# Replacements in a nanobody designed against CcmA

The target was the heme ABC exporter ATP-binding protein CcmA from a Gammaproteobacteria bacterium.

Target sequence: MEILVNSATCCINSNIIFENANISLTNSEICIIMGPNGCGKTTFIKCLCNIQNLEHGQVLIDSIDLRDADSNYLDNILYIGHKNSLNNDLTVKENLEYLSALDSTANNNEVNKINDAMEYFDLCRYRDFMVSTLSEGNKKKTSLARLIMSSKKIWLLDEPLSSLDEISTKNLINLFSEHQKKGGIIITSSHYDFSESVENFKLFRMEN

Starting nanobody, numbered sequentially along the chain: EVQLVESGGGLVQAGGSLRLSCVASGILSDLVPYAWYRQPPGNERDWVATIIGTGTFYADSVKGRFTVSRDNAKNTLYLQMNSLEPEDTATYYCWDADEEIWGQGTLVTVSS

Backbone model:
């Protein structure tokens, strides 16, 4: 699988958010999008999954535009945005149950995947806690638990390291490396340059 | 900026049906969870239903009676409510999980 971002420009309300972006990725590669807050990292990631429209340029997957009716690119994406996207009125376990549906019909051992995800992120003690009662770090870990439950090849992650302690950060970076070993593709924004901790990386710097 | 506008509420007799709509000003995406919540008079908001891609999930109190759906071409979420009971009386809100924003709400009153 090859992903090409070709001369991509995004404008919102006539303001240029980013301009003339060019990136190429293939299996087992990670792209780390770096830049200050407000430089357009969130918008860029949303353009890669057709949540935000491009003004100019294109995103091609094996030479097919992501907007083309024949494209299956979006079927292979796990998107985790900047906000945790958790239902505060549900428990940790209940949130993970409904979020696992993004892996749609497939099916298999959802119960085992949810338990594995809670174990990986040290969430088992919070299983029956309402999400509204969690610290921001534990809310973030709950959102990131989707990475363990999902079978999606392409990870689009907006600031996934934010609010994590040092140990959890190392564990998440190790999870990225494990995904790359399986042929997975990762595109992630970060203030933290962790490129020395991964292989097959590309840095994409955004500036205002 | 993304805005959500609910409509379709009103007064209905017990056993009746209503369909609520939530129109988004931005793009609805199969990659984003969207939900319906309700707030009964004098109480906290309760989760009602969630739609994620083709997956749908329901609170036990509405399962089998309510159906959530989405029309991406119209940027609209729907909540079909059947077999309404007085306990379903509430202001109903839609919620975008990615932006973490709420609509203004639409009132449903179910009389006995």

All structures and outcomes below came from computational prediction, and none was measured in a laboratory.

## Contacts around target Lys46, Ile51 and Tyr79

The first variant changed Asp98 to Gly in the binder's CDR3. The aspartate had formed a salt bridge with target Lys46, and had both hydrogen-bonded to and rested against target Tyr79. Computed binding went down sharply. Gly98 only grazed target Lys83 and Ser85, so the likely cause was the removal of a well-connected side chain with nothing to take its place.

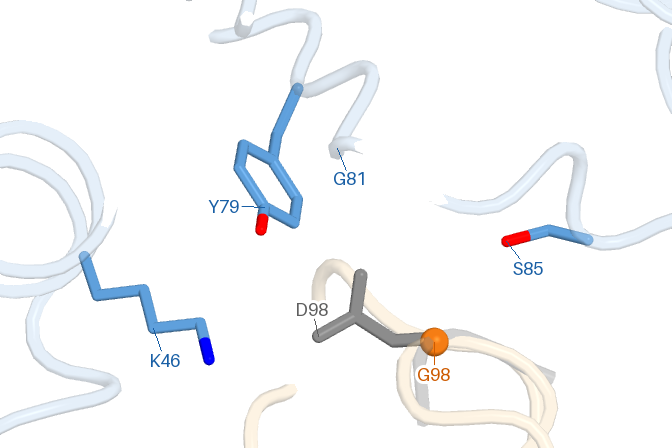
Asp98 to Gly near target Lys46, Tyr79 and Ser85, with the old side chain gray, the new one orange and target residues blue. Each close-up shows one of several predicted models, with close polar atoms joined by dashes; a bond that most other predictions lack is treated as absent in the text.

The starting design, still the incumbent, next received Ser29 to Pro in CDR1 and Phe57 to Pro in CDR2. Ser29 had lain against target Ile51, and Phe57 against target Tyr98 and Ala101. The predicted effect was strongly negative. Pro29 still met Ile51, but Pro57 reached only Ala101. Losing the aromatic contact with Tyr98 may have mattered, as may the backbone restrictions of either proline.

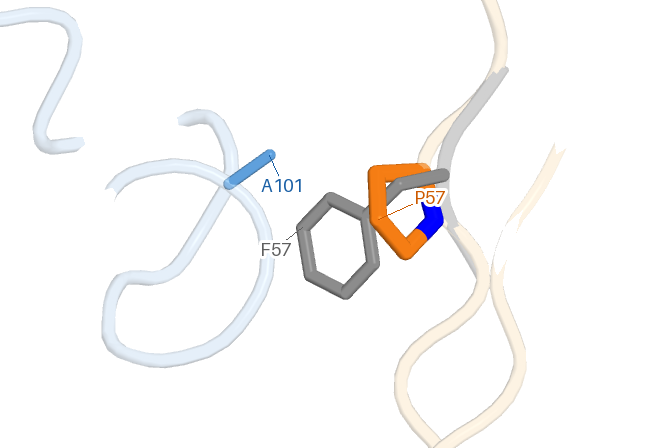
Phe57 to Pro beside target Ala101, with the old binder laid onto the new pose.

Another variant combined Ser29 to Asn, Leu31 to Ile and Glu99 to Ser. Ser29 had touched target Ile51, Leu31 had nestled among target Cys49, Ile77 and Tyr79, and Glu99 in CDR3 had formed a salt bridge with target Lys46. It was predicted to bind more weakly. Asn29 hydrogen-bonded to the backbone of target Cys49 and Asn50, and Ile31 exchanged Ile77 for target Leu74. Ser99 lost the salt bridge, which plausibly outweighed the new bonds.

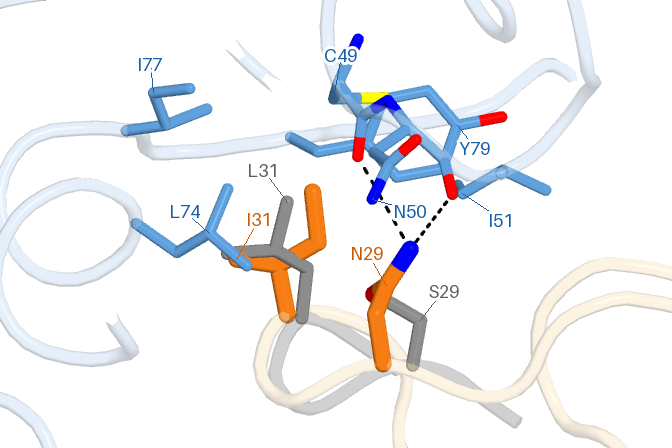
Leu31 to Ile and Ser29 to Asn with target Cys49, Asn50, Ile51, Leu74, Ile77 and Tyr79.

## CDR1, CDR2 and the neighboring target helices

Gly53 to Ala altered a CDR2 residue that had no stable contact with the target. Computed binding went up, and this variant became the incumbent. Ala53 made no stable contact either, but binder Val32 now met target Ile51, Pro33 met target Leu102, and Ile52 took over target Ala101 from Phe57. Because alanine allows fewer backbone conformations than glycine, it may have steadied the loop and positioned its neighbors.

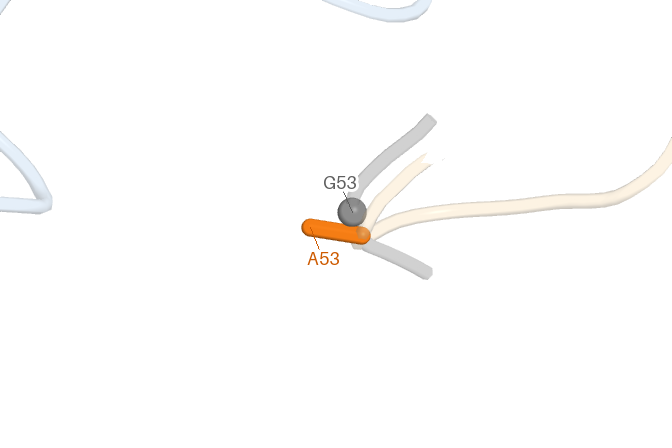
Gly53 to Ala, with no target residue close enough to be drawn.

On this background, Leu31 to His was paired with Glu99 to Leu. Leu31 had contacted target Cys49 and Tyr79, while Glu99 had paired with target Lys46. The combination was predicted to be very damaging, and no reliable binding pose emerged. A polar ring in a largely hydrophobic patch and the loss of the acid were both plausible causes.

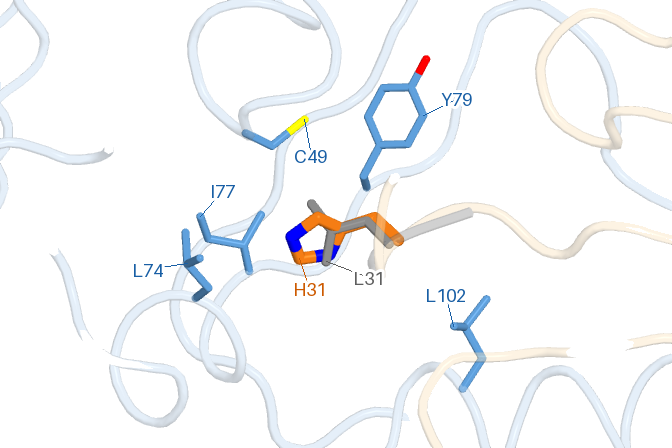
Leu31 to His with target Cys49, Leu74, Ile77, Tyr79 and Leu102.

Val32 to Thr and Phe57 to Tyr involved binder residues that had rested on target Ile51 and Tyr98, respectively. Computed binding fell steeply, and the binder again could not be placed with confidence. Each replacement introduced a hydroxyl at a nonpolar contact, which can be costly without a hydrogen-bond partner, but no dependable structure was available to check this.

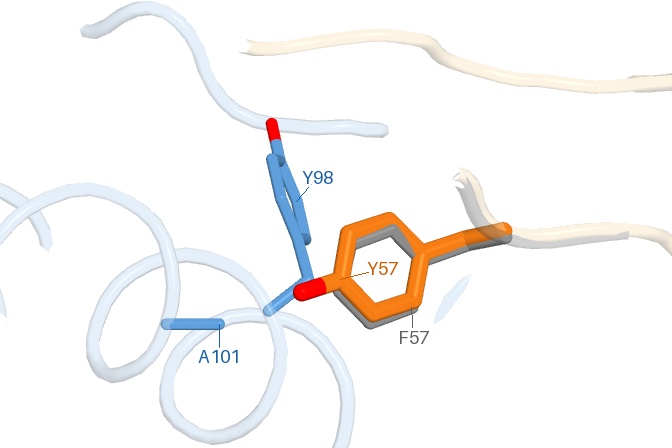
Phe57 to Tyr near target Tyr98 and Ala101, with the variant laid onto the earlier design's pose.

The next variant carried Pro33 to Ser and Asp98 to Ile. Pro33 in CDR1 had sat against target Tyr98 and Leu102, and binder Asp98 had engaged target Lys46 and Tyr79. It was predicted to bind much more weakly. Ser33 scarcely reached the target's Tyr98, while Ile98 still leaned on Tyr79 but made neither the salt bridge nor the hydrogen bond. Weakening two separate patches probably explained the drop.

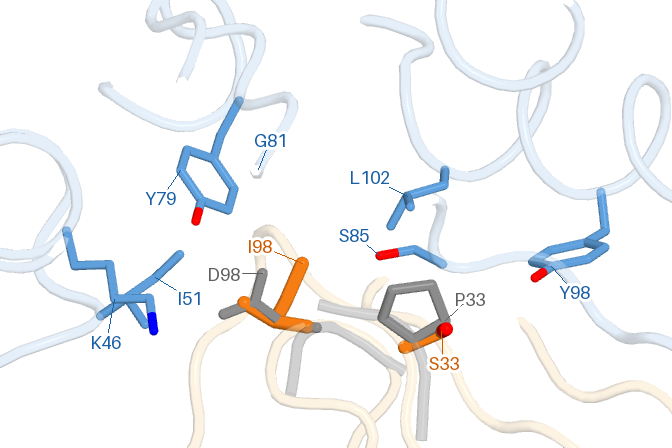
Asp98 to Ile and Pro33 to Ser with target Lys46, Tyr79, Tyr98 and Leu102.

Ile52 to Ser was tested alone, at a CDR2 position that had covered target Ala101 and Leu102. The predicted effect was negative. Ser52 retained only Leu102, and framework Trp47 lost its contacts with target Asp89, although binder Glu99 gained a backbone hydrogen bond to target Lys83. A small polar side chain appeared to cover this hydrophobic helix surface less well than isoleucine.

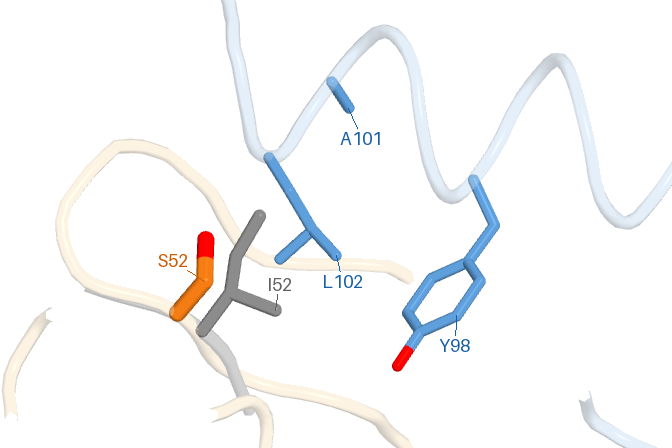
Ile52 to Ser facing target Tyr98, Ala101 and Leu102.

## CDR3 and its surroundings

Glu100 to Tyr changed a CDR3 residue that had lain along target Lys83 and hydrogen-bonded to the backbone of target Ser85. The replacement was predicted to be tolerated, with little change either way, and the incumbent was retained. Tyr100 kept both interactions, also pressed against Ser85 and bonded to the backbone of target Leu86, while binder Ser29 left target Ile51. The position therefore seemed not to need a negative charge.

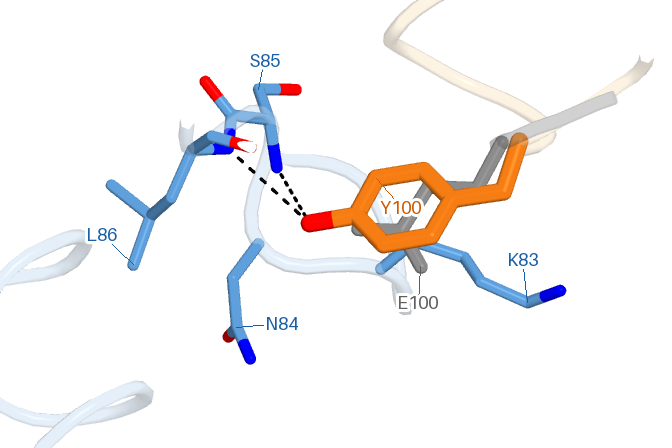
Glu100 to Tyr beside target Lys83, Asn84, Ser85 and Leu86.

Ile52 to His came together with Glu99 to Ala. The isoleucine had touched target Ala101 and Leu102, and the glutamate target Lys46. Computed binding went down by a wide margin. His52 kept only Leu102, Ala99 had no lasting contact, and framework Tyr37 lost its hydrogen bond to target Asn87. Poorer hydrophobic coverage and the missing salt bridge may both have contributed.

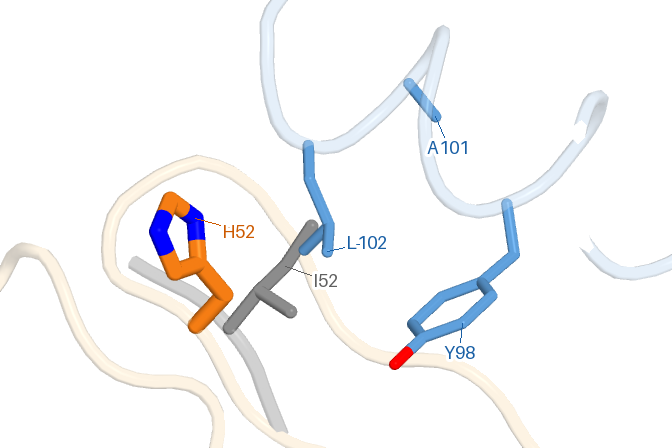
Ile52 to His near target Tyr98, Ala101 and Leu102.

Asp98 to Glu and Glu99 to Val changed both binder acids that had paired with target Lys46, of which Asp98 had also bonded to target Tyr79. The pair was predicted to be highly damaging. Glu98 preserved the aspartate's interactions, but Val99 merely brushed target Lys46 and Lys83, and binder Ala97 and Glu100 lost their hydrogen bonds to target Ser85. The longer side chain at 98 may have displaced the loop, or the acid at 99 may have been needed in its own right.

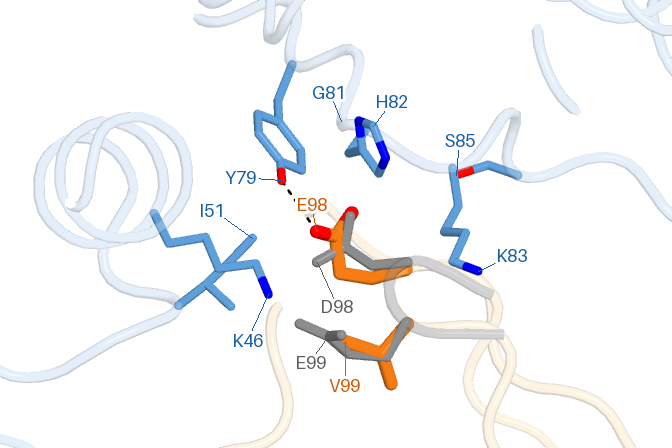
Asp98 to Glu and Glu99 to Val with target Lys46, Tyr79, Lys83 and Ser85.

One variant brought together Leu31 to Val, Ala97 to Thr and Glu100 to Gln. Leu31 had contacted target Cys49 and Tyr79, Ala97 had sat on target Ser85 and bonded to it through its backbone, and Glu100 had engaged target Lys83 and Ser85. The predicted effect was strongly negative. Val31 gained target Ile51, Leu74 and Ile77, but Thr97 made only glancing contacts and Gln100 bonded to the Lys83 backbone instead of Ser85. Binder Trp47 also left target Asn87 and Asp89. The wider CDR1 contact apparently could not offset the losses along this target loop.

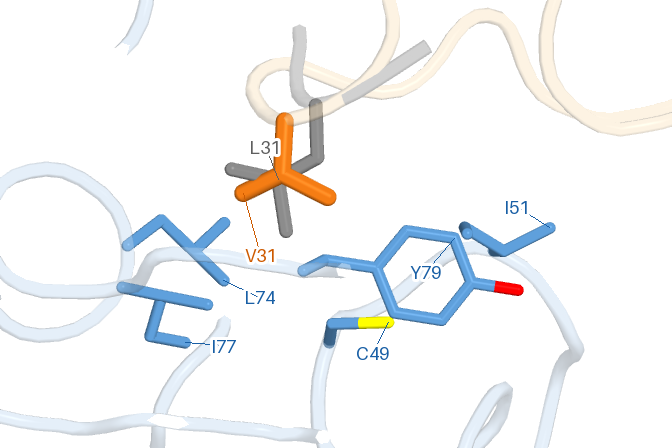
Leu31 to Val among target Cys49, Ile51, Leu74, Ile77 and Tyr79.

Glu99 to Lys, on its own, reversed the charge of a residue that had formed a salt bridge with target Lys46. The variant was predicted to bind far more weakly. Lys99 only skimmed target Lys83, and binder Glu100 lost its bond to the backbone of target Ser85. With target lysines nearby, repulsion probably added to the cost of the lost bridge.

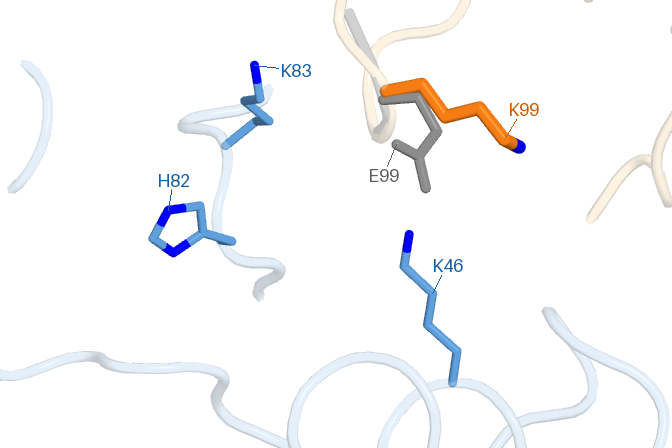
Glu99 to Lys near target Lys46, His82 and Lys83.

Ala97 to Lys was also a single replacement, at the binder residue that had lain on target Ser85 and made a backbone hydrogen bond to it. Computed binding dropped markedly. Lys97 still touched Ser85 and bonded to the backbone of target Leu86, but the original hydrogen bond disappeared, as did those from binder Tyr37 to target Asn87 and from binder Glu100 to Ser85. Together with the threonine variant, this suggested that larger side chains disturbed the fit against this loop.

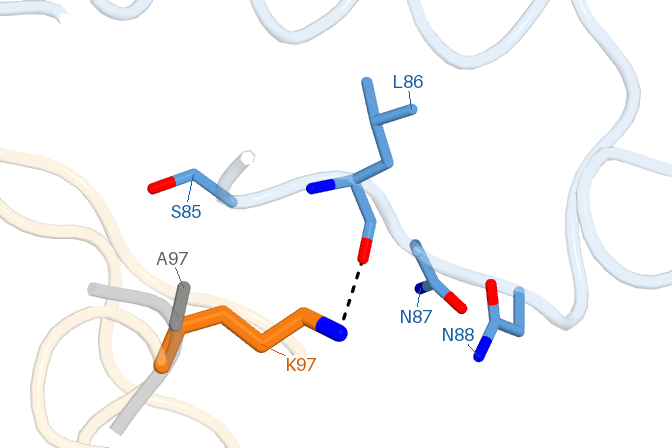
Ala97 to Lys along target Ser85, Leu86, Asn87 and Asn88.

## Target Tyr98 and the Lys83 to Asn88 loop

Pro33 to Asn altered the CDR1 residue that had rested on target Tyr98 and Leu102. The predicted effect was severely negative, and the modelled pose was unreliable. As with serine earlier, a polar and more flexible residue may have lacked both the nonpolar surface and the backbone restraint of proline.

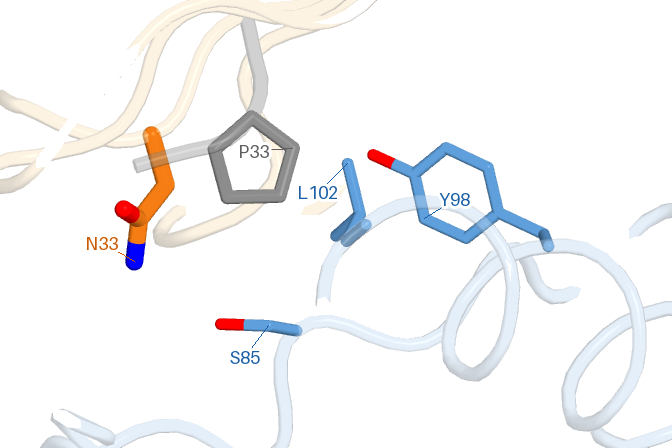
Pro33 to Asn with target Ser85, Tyr98 and Leu102.

Val32 to Ile, Thr50 to Gln and Glu100 to Tyr were then made together. Val32 had touched target Ile51, Thr50 in CDR2 had hardly reached target Tyr98, and Glu100 had engaged target Lys83 and Ser85. This variant was predicted to bind more tightly and became the incumbent. Ile32 stayed on Ile51, and Tyr100 lay along Lys83 while bonding to the backbone of target Lys83 and Leu86. The longer Gln50 settled against Tyr98 and hydrogen-bonded to target Asn87. Since Tyr100 alone had made little difference, Gln50 was a plausible contributor, but its effect was not isolated.

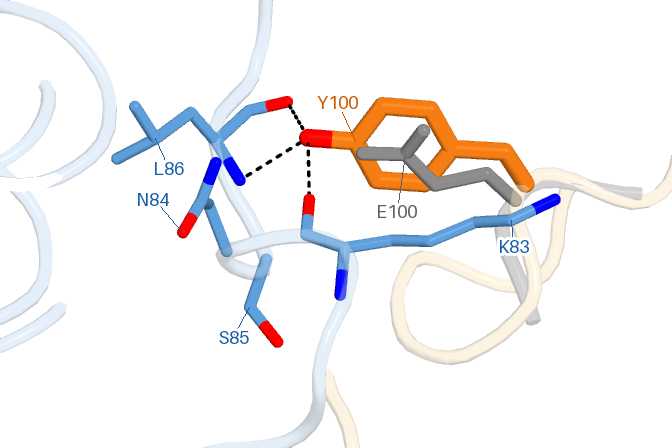
Glu100 to Tyr, one of this variant's replacements, beside target Lys83, Asn84, Ser85 and Leu86.

The new incumbent received Trp95 to Asp and Asp98 to His, both in CDR3. Trp95 had only brushed target Leu86, whereas Asp98 had held its salt bridge to target Lys46 and its contacts with target Tyr79. The combination was predicted to be advantageous and was carried forward. Asp95 had no stable target contact, and His98 lay against a different site, formed by target Ser85, Leu86 and Asn87. Binder Ile32 moved from target Ile51 to Tyr79, Glu99 gained target Lys83, and Tyr100 gained a hydrogen bond to the backbone of target Asn88. CDR3 appeared to have repositioned, so that histidine found new partners where glycine and isoleucine had not. Neither replacement could be credited alone.

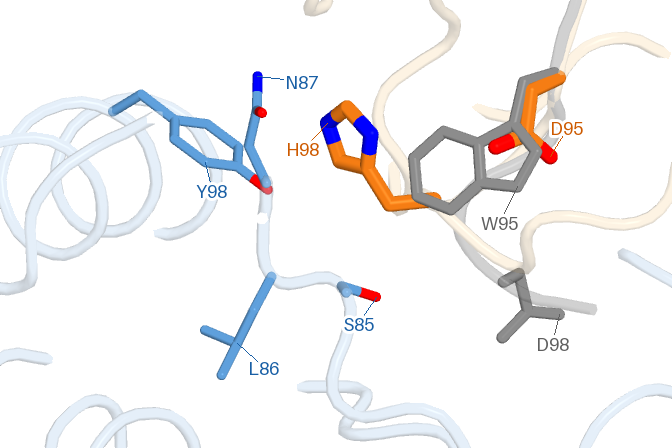
Asp98 to His and Trp95 to Asp with target Ser85, Leu86, Asn87 and Tyr98, the old binder laid onto the new pose.

That design was given Ile32 to Val, Pro33 to Ser and Thr54 to Phe. Ile32 had contacted target Tyr79, Pro33 target Tyr98, and Thr54 in CDR2 had just grazed target Ala101. Computed binding went down sharply, and no trustworthy pose was obtained. Losing the proline fitted the earlier results at position 33, though a shorter side chain at 32 or a bulky ring at 54 could also have been responsible.

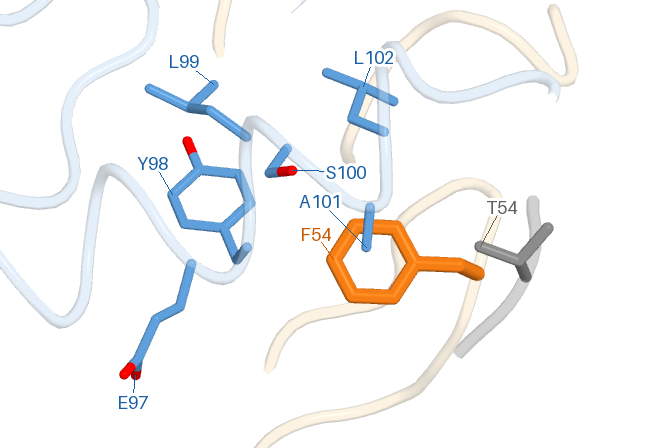
Thr54 to Phe near target Glu97, Tyr98, Ala101 and Leu102, with the variant laid onto the earlier design's pose.

## The interface as a whole

The best design carried Val32 to Ile, Thr50 to Gln, Gly53 to Ala, Trp95 to Asp, Asp98 to His and Glu100 to Tyr. It was predicted to bind far more tightly than the starting nanobody, with a confidently modelled interface.

Final sequence: EVQLVESGGGLVQAGGSLRLSCVASGILSDLIPYAWYRQPPGNERDWVAQIIATGTFYADSVKGRFTVSRDNAKNTLYLQMNSLEPEDTATYYCDDAHEYIWGQGTLVTVSS

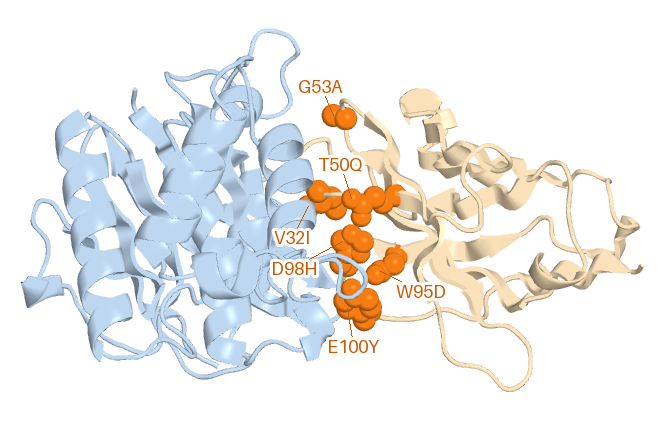
The whole final complex, with the target pale blue, the binder pale orange and side chains that differ from the start as orange spheres.

The predictions favored nonpolar coverage of two target patches. Binder Leu31 and Ile32 covered the one formed by Cys49, Ile77 and Tyr79. Binder Pro33, Ile52 and Phe57 covered the helix bearing Tyr98, Ala101 and Leu102, and alanine was preferred to glycine at nearby binder position 53.

The target's loop from Ser85 to Leu90 suited side chains that could rest against it or hydrogen-bond to it, as binder Trp47, Gln50, His98 and Tyr100 did. Target Lys46 favored an acid at binder position 99: every variant without it fared worse, although only the lysine replacement was tested alone. The acid at binder position 98 could be given up when histidine, introduced alongside Asp95, found other contacts.

The predictions argued against polar replacements at binder positions 33 and 52, a positive charge at 99, larger side chains at 97, and removing the side chain at 98 without supplying a new interaction.